# Side-chain requirements at a nanobody interface with ParM

The target was the chromosome segregation protein ParM from *Serratia*.

Target sequence: MPAPSKPGRLSAIQKDVLFLLASIEARGNDRPVPVATLLQMINRVRVESVFATNFRASCHTLGARQLVNTFRNEQRHLALMLTDNGRECAALIVAKRTQVS

Starting nanobody, numbered sequentially along the chain: QVQLVEYGGGSVQAGGYLRLSCVASGSISSILLMGWYRQAPGKERELVASITRSGFTAYADSVKGRFTISRDNAKNTVYLQMNSLKPEDTAVYYCAAFDGRGGLIFYWGQGTQVTVSS

Backbone model:
Amino acid sequence: MPAPSKPGRLSAIQKDVLFLLASIEARGNDRPVPVATLLQMINRVRVESVFATNFRASCHTLGARQLVNTFRNEQRHLALMLTDNGRECAALIVAKRTQVS
Amino acid sequence: QVQLVEYGGGSVQAGGYLRLSCVASGSISSILLMGWYRQAPGKERELVASITRSGFTAYADSVKGRFTISRDNAKNTVYLQMNSLKPEDTAVYYCAAFDGRGGLIFYWGQGTQVTVSS
Repeated sequence: MPAPSKPGRLSAIQKDVLFLLASIEARGNDRPVPVATLLQMINRVRVESVFATNFRASCHTLGARQLVNTFRNEQRHLALMLTDNGRECAALIVAKRTQVS
Repeated sequence: QVQLVEYGGGSVQAGGYLRLSCVASGSISSILLMGWYRQAPGKERELVASITRSGFTAYADSVKGRFTISRDNAKNTVYLQMNSLKPEDTAVYYCAAFDGRGGLIFYWGQGTQVTVSS
């Protein structure tokens, strides 16, 4: 499988997912984060809400790019956790968003 | 905790070059990214270049093609090669290190002045 893509080829939504996962992990989380939780967090701050179907497609793309691992809970709901490549991509996003010019 | 020390600032004429270095020490195993920010008088601090632990890089549009960030893992050092310098590049340059596991902590160096005269 080819190496994961750099963050410059990610959608705004995909960058937000990586940023949120990094933030949650930094607060001590050690378990996969449900996609519904991520969607709720993103939609809380957006002017235009993201639909669940489109959001799930974006999350699957992150998985295909090996930036997240995907998991299913007992109800078969999707959850995500960063890979090592995903953590580095998230770091680039955090650095860009810190002291934005 | 992480300490960063910058070297290599100074004054040059437009068209010249400088090479900045930043040596990291301390608890550096969790550092995911190092980079350079700059702040000119009356302006906000901006990201110039960054490099991840695995070597992925990112640059501000204003410096692409002129500046190159690199790292030497054996020396825990990152470099910024600045070519084709312009007066607009005049700023204090800060080394930064980003720890992805300790609450998204940013460590900063003291800064080094770069002055480009026309």

All structures and binding changes described here were predicted by computation, and none was observed experimentally.

## Binder loops against the target's helices

The first round tested T52I, which was predicted to hurt binding severely. Thr52, in the binder's CDR2, had formed a hydrogen bond with target Glu88 while resting against that residue and Leu92. Isoleucine retains the branching of threonine but is larger and has no hydroxyl. The variant could not be placed reliably on the target, so the missing hydrogen bond was a plausible but unproven cause.

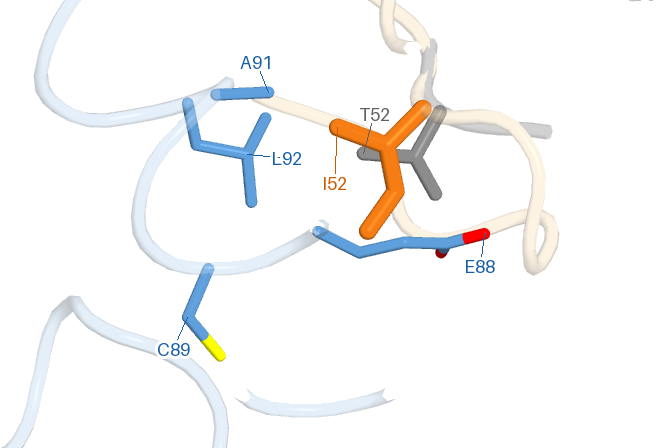
T52I laid onto the earlier design's pose, with the old side chain in gray, the new one in orange and target Glu88, Cys89, Ala91 and Leu92 in blue. The close-ups each come from a single predicted structure, whose polar contacts are dashed; only those that persist from model to model count as bonds in the text.

Under L32D and F106H together, the predicted interface became far weaker. Binder Leu32 in CDR1 had lain against target Arg87 and Ala91, and binder Phe106 in CDR3 against target Val94, Ala95 and Thr98. Both mutations introduced polar groups at largely nonpolar contacts, but no dependable complex emerged and their effects could not be separated.

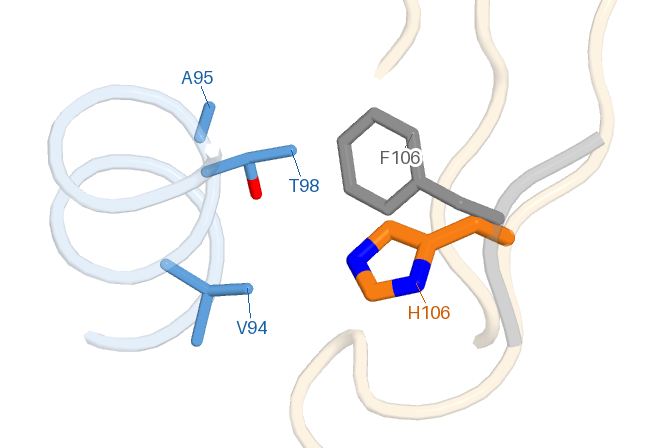
F106H beside target Val94, Ala95 and Thr98.

What L33I did to predicted binding was weaken it greatly. Binder Leu33 in CDR1 had fitted against target Ala91, Leu92 and Ala95, whereas the variant's position was uncertain. Because isoleucine matches leucine in size and differs chiefly in branching nearer the backbone, the result suggested that hydrophobicity alone was insufficient here.

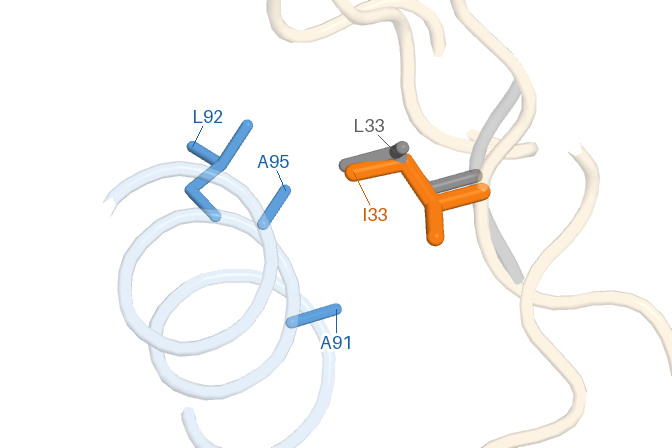
L33I beside target Ala91, Leu92 and Ala95.

On assessment, L104A seemed neutral for predicted binding. Binder Leu104 in CDR3 had reached Ala22, Ser23 and Ala26 on another target helix, while alanine only grazed Ala26. That packing apparently contributed little, and the starting sequence remained the working design.

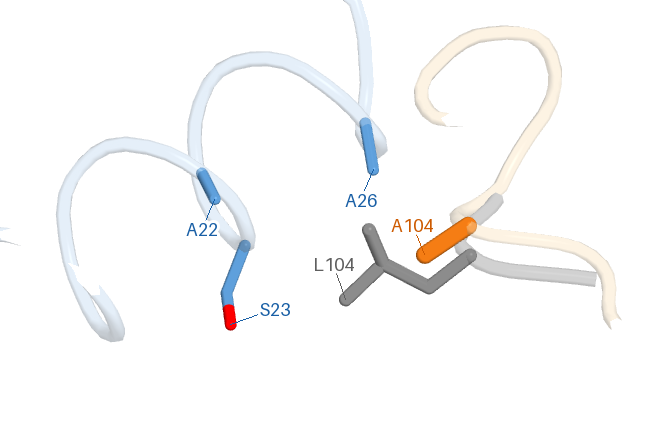
L104A beside target Ala22, Ser23 and Ala26.

## The target's N-terminal loop and the adjacent helix

Under S54Y, the modelled interface became stronger, and the mutation entered the working design. Binder Ser54 in CDR2 had hydrogen-bonded to target Glu88 through both its side chain and its backbone. Tyrosine kept the backbone bond and laid its ring against target Pro4, Asp84 and Glu88.

Nearby, binder Phe56 gained contact with target Glu88, and the backbone of binder Thr57 bonded to target Lys6, although binder Leu32 drew away from target Arg87 and Ala91. The broader CDR2 footprint probably outweighed these losses.

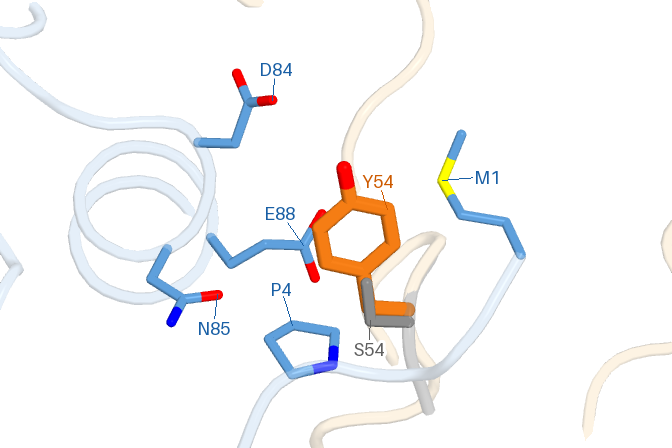
S54Y among target Met1, Pro4, Asp84, Asn85 and Glu88.

The predicted effect of L33Y was to weaken binding greatly, and it was discarded. No reliable arrangement was found for the complex. A large ring bearing a hydroxyl may have fitted poorly against target Ala91, Leu92 and Ala95, consistent with the sensitivity to shape implied by isoleucine.

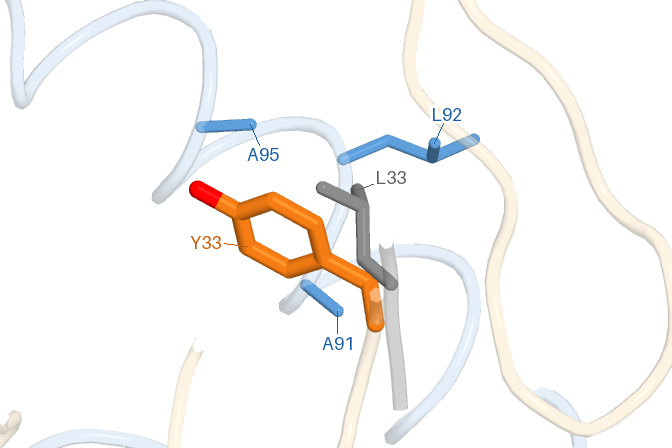
L33Y beside target Ala91, Leu92 and Ala95.

In the next round, F56W was predicted to help binding and was carried forward. Binder Phe56 in CDR2 already lay along the target loop from Pro4 to Pro7 and touched Glu88. Tryptophan preserved these contacts, extended to target Asn85 and Cys89, and hydrogen-bonded to the backbone of Pro4. Binder Tyr54 also gained packing and a hydrogen bond with target Asn85. The indole seemed suited to this junction of loop and helix, offering a wider surface and an NH donor that phenylalanine lacks.

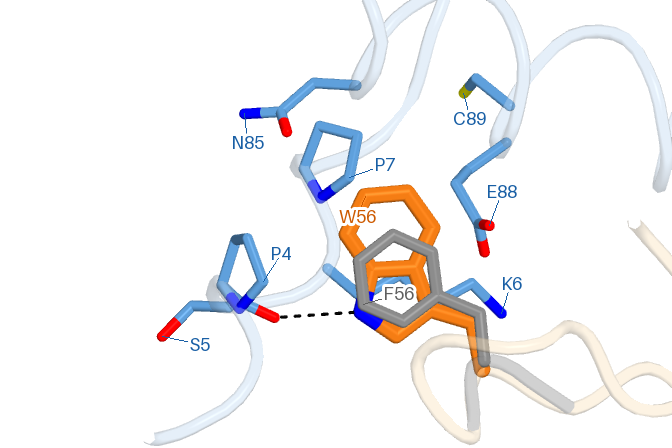
F56W with target Pro4 to Pro7, Asn85, Glu88 and Cys89.

## Surrounding contacts across the three CDRs

Under L32V and L104G, the predicted interface became neither appreciably stronger nor weaker, and the pair was not retained. Binder Leu32 by then touched target Ala91 again, as did the valine replacing it. Glycine at binder position 104 gave up packing against target Ser23, Ala26 and Val94 for a marginal contact with Ala26. This agreed with the tolerance of L104A, although compensation between the mutations could not be excluded.

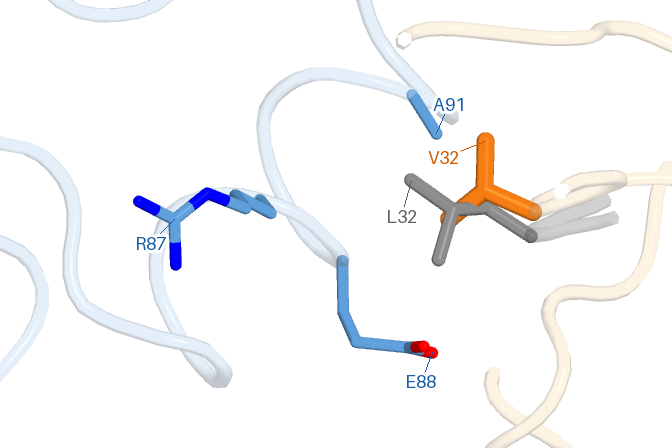
L32V beside target Arg87, Glu88 and Ala91.

What R53Y and F98W jointly did to predicted binding was strengthen it, and both joined the working design. Binder residue 53 in CDR2 only brushed target Glu88 before and after, while Trp98 in CDR3 met target Ala91 and Val94 just as phenylalanine had.

The contact changes lay elsewhere. Binder Gly102 formed a hydrogen bond with target Ala26, backbone to backbone, binder Leu32 reached target Glu88, and binder Leu104 exchanged target Ala26 for Phe19. Binder Leu33 lost contact with target Leu92, and binder Tyr54 lost its hydrogen bond to target Asn85. The loops may have settled more favorably, but neither mutation could be credited alone.

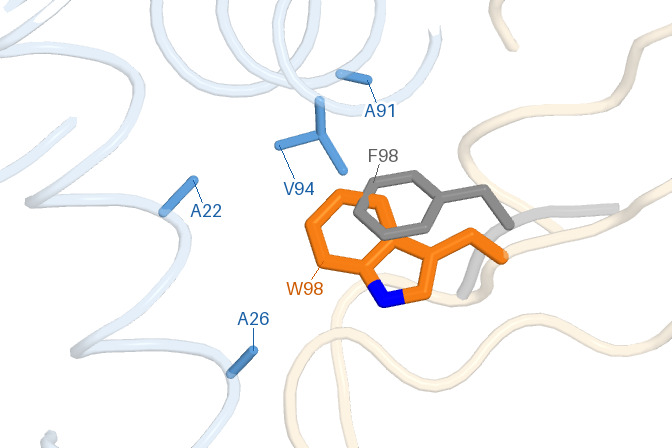
F98W with target Ala22, Ala26, Ala91 and Val94.

When modelled, T57V appeared neutral for binding and was not adopted. Binder residue 57 in CDR2 bonded to target Lys6 through its backbone, and valine preserved that bond, which probably explained the tolerance. Binder Tyr54 lost its packing against target Asn85 without evident cost.

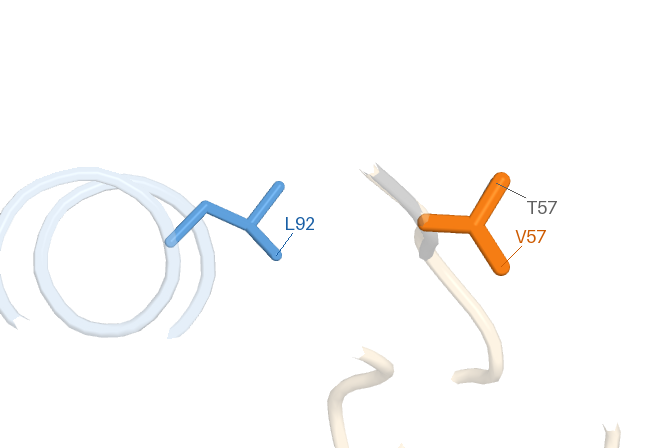
T57V shown with target Leu92.

## The target helix from Glu88 to Ala95

Under L33R, the computed interface became far weaker. Binder Leu33 had rested on target Ala91 and Ala95, small nonpolar residues that offer nothing to balance the charge of arginine. The variant had no trustworthy placement, but together with isoleucine and tyrosine it pointed to a close requirement for the shape and chemistry of leucine.

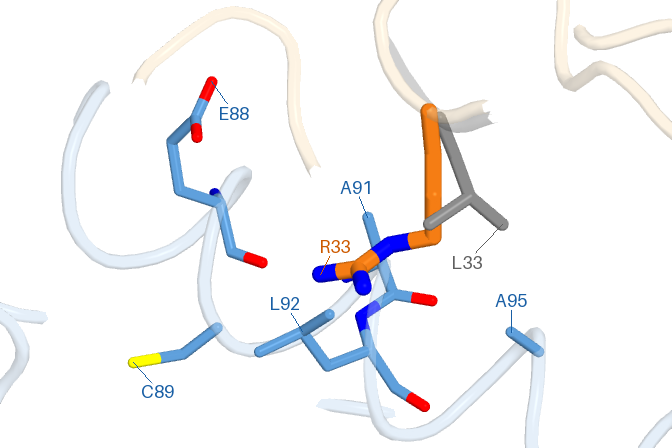
L33R laid onto the earlier design's pose, near target Glu88, Cys89, Ala91, Leu92 and Ala95.

The effect of Y53H was to leave predicted binding about as it was, so Tyr53 stayed in the binder. Histidine replaced a glancing contact with a backbone hydrogen bond to target Glu88. Binder Leu33 also regained target Leu92, and binder Tyr54 its hydrogen bond to target Asn85. These added contacts brought no clear advantage.

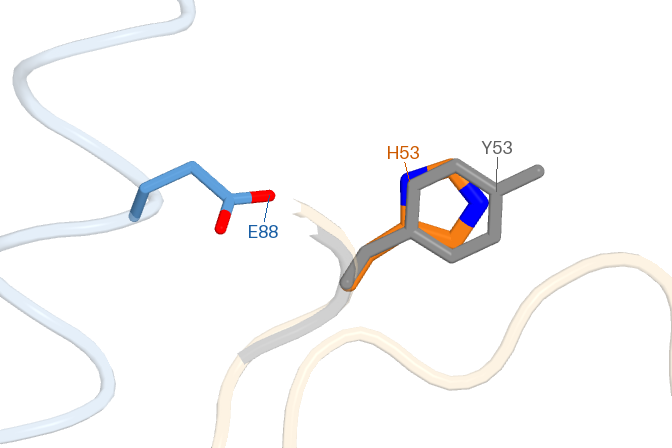
Y53H beside target Glu88.

On evaluation, T52A was predicted to hurt binding severely. Alanine could not supply the hydroxyl with which binder Thr52 engaged target Glu88, offered less surface to target Leu92, and left the complex poorly defined. Since a larger and a smaller nonpolar residue had fared similarly, loss of the hydroxyl was the simplest common explanation.

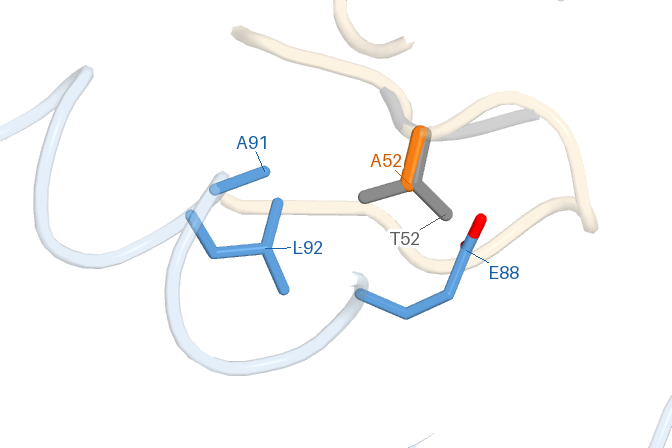
T52A laid onto the earlier design's pose, near target Glu88, Ala91 and Leu92.

Under Y54W, the predicted interface became far weaker. Tryptophan kept the contacts of binder Tyr54 with target Ala3, Pro4, Asn85 and Glu88, including the backbone hydrogen bond, and added Asp84. Binder Leu32 lost contact with target Glu88, but the contacts did not account for so large a decline.

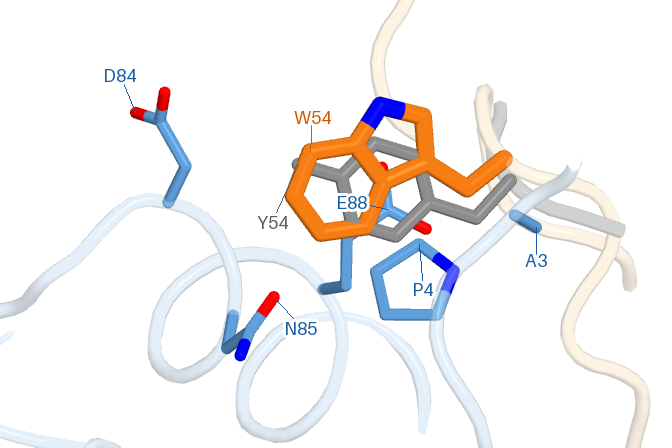
Y54W among target Ala3, Pro4, Asp84, Asn85 and Glu88.

## The CDR3 side of the interface

What F106Y did to predicted binding was weaken it, and phenylalanine was retained. Tyrosine still lay against target Val94 and Thr98, but exchanged packing against Ala95 for a hydrogen bond to its backbone, while binder Trp108 gained contact with target Thr98. The new bond may not have repaid the cost of removing a hydroxyl from water.

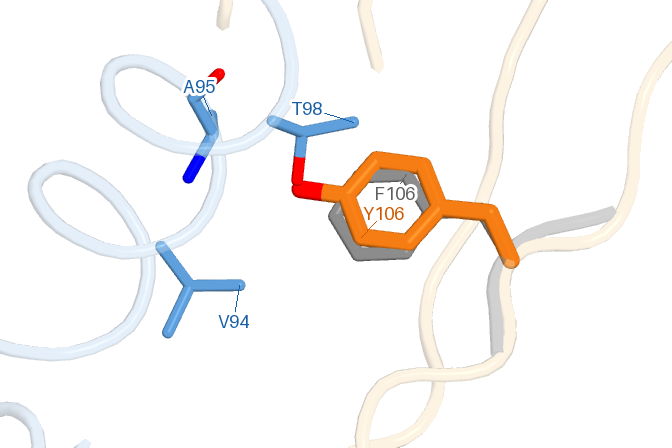
F106Y beside target Val94, Ala95 and Thr98.

In the following round, G103K was predicted to hurt binding and was set aside. Binder residue 103 kept its hydrogen bond with target Ala26, made between the two backbones, but the neighboring binder Gly102 lost the equivalent bond. Lysine may have restricted a loop conformation accessible to glycine.

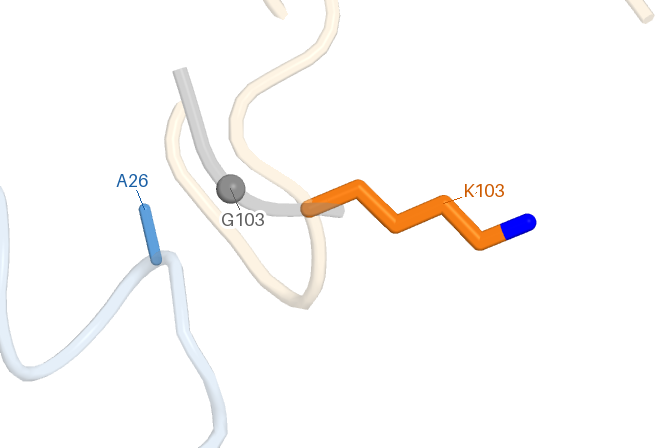
G103K near target Ala26, with the old binder laid onto the new pose.

## The interface as a whole

The best design carried S54Y, F56W, R53Y and F98W. It was predicted to bind far better than the starting nanobody, and its interface was modelled with confidence.

Final sequence: QVQLVEYGGGSVQAGGYLRLSCVASGSISSILLMGWYRQAPGKERELVASITYYGWTAYADSVKGRFTISRDNAKNTVYLQMNSLKPEDTAVYYCAAWDGRGGLIFYWGQGTQVTVSS

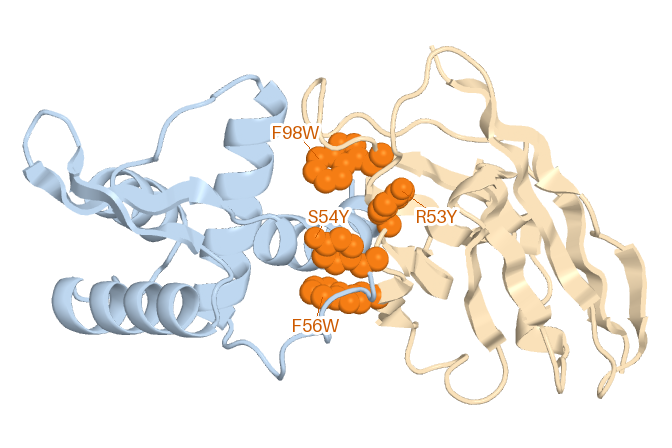
The whole final complex, with the target in pale blue, the binder in pale orange and side chains that differ from the start as orange spheres.

The predictions favored a binder that covered the target helix from Glu88 to Thr98 and extended onto the N-terminal loop. Along the helix, they called for the hydroxyl of binder Thr52, the particular nonpolar shape of Leu33, and phenylalanine over tyrosine at position 106. The binder's framework residues Tyr37 and Leu47 also met this helix but were never varied. Toward the target loop, the preferred binder residues were Tyr54 and Trp56. Binder Tyr53 and Trp98 were favored as a pair, and Gly103 was preferred to lysine where the CDR3 backbone met target Ala26.

Binder positions 53, 57 and 104 tolerated the alternatives tried. The changes to avoid, on these predictions, were nonpolar replacements for Thr52, altered branching, bulk or charge at position 33, tryptophan at 54, and the combination of Asp32 with His106.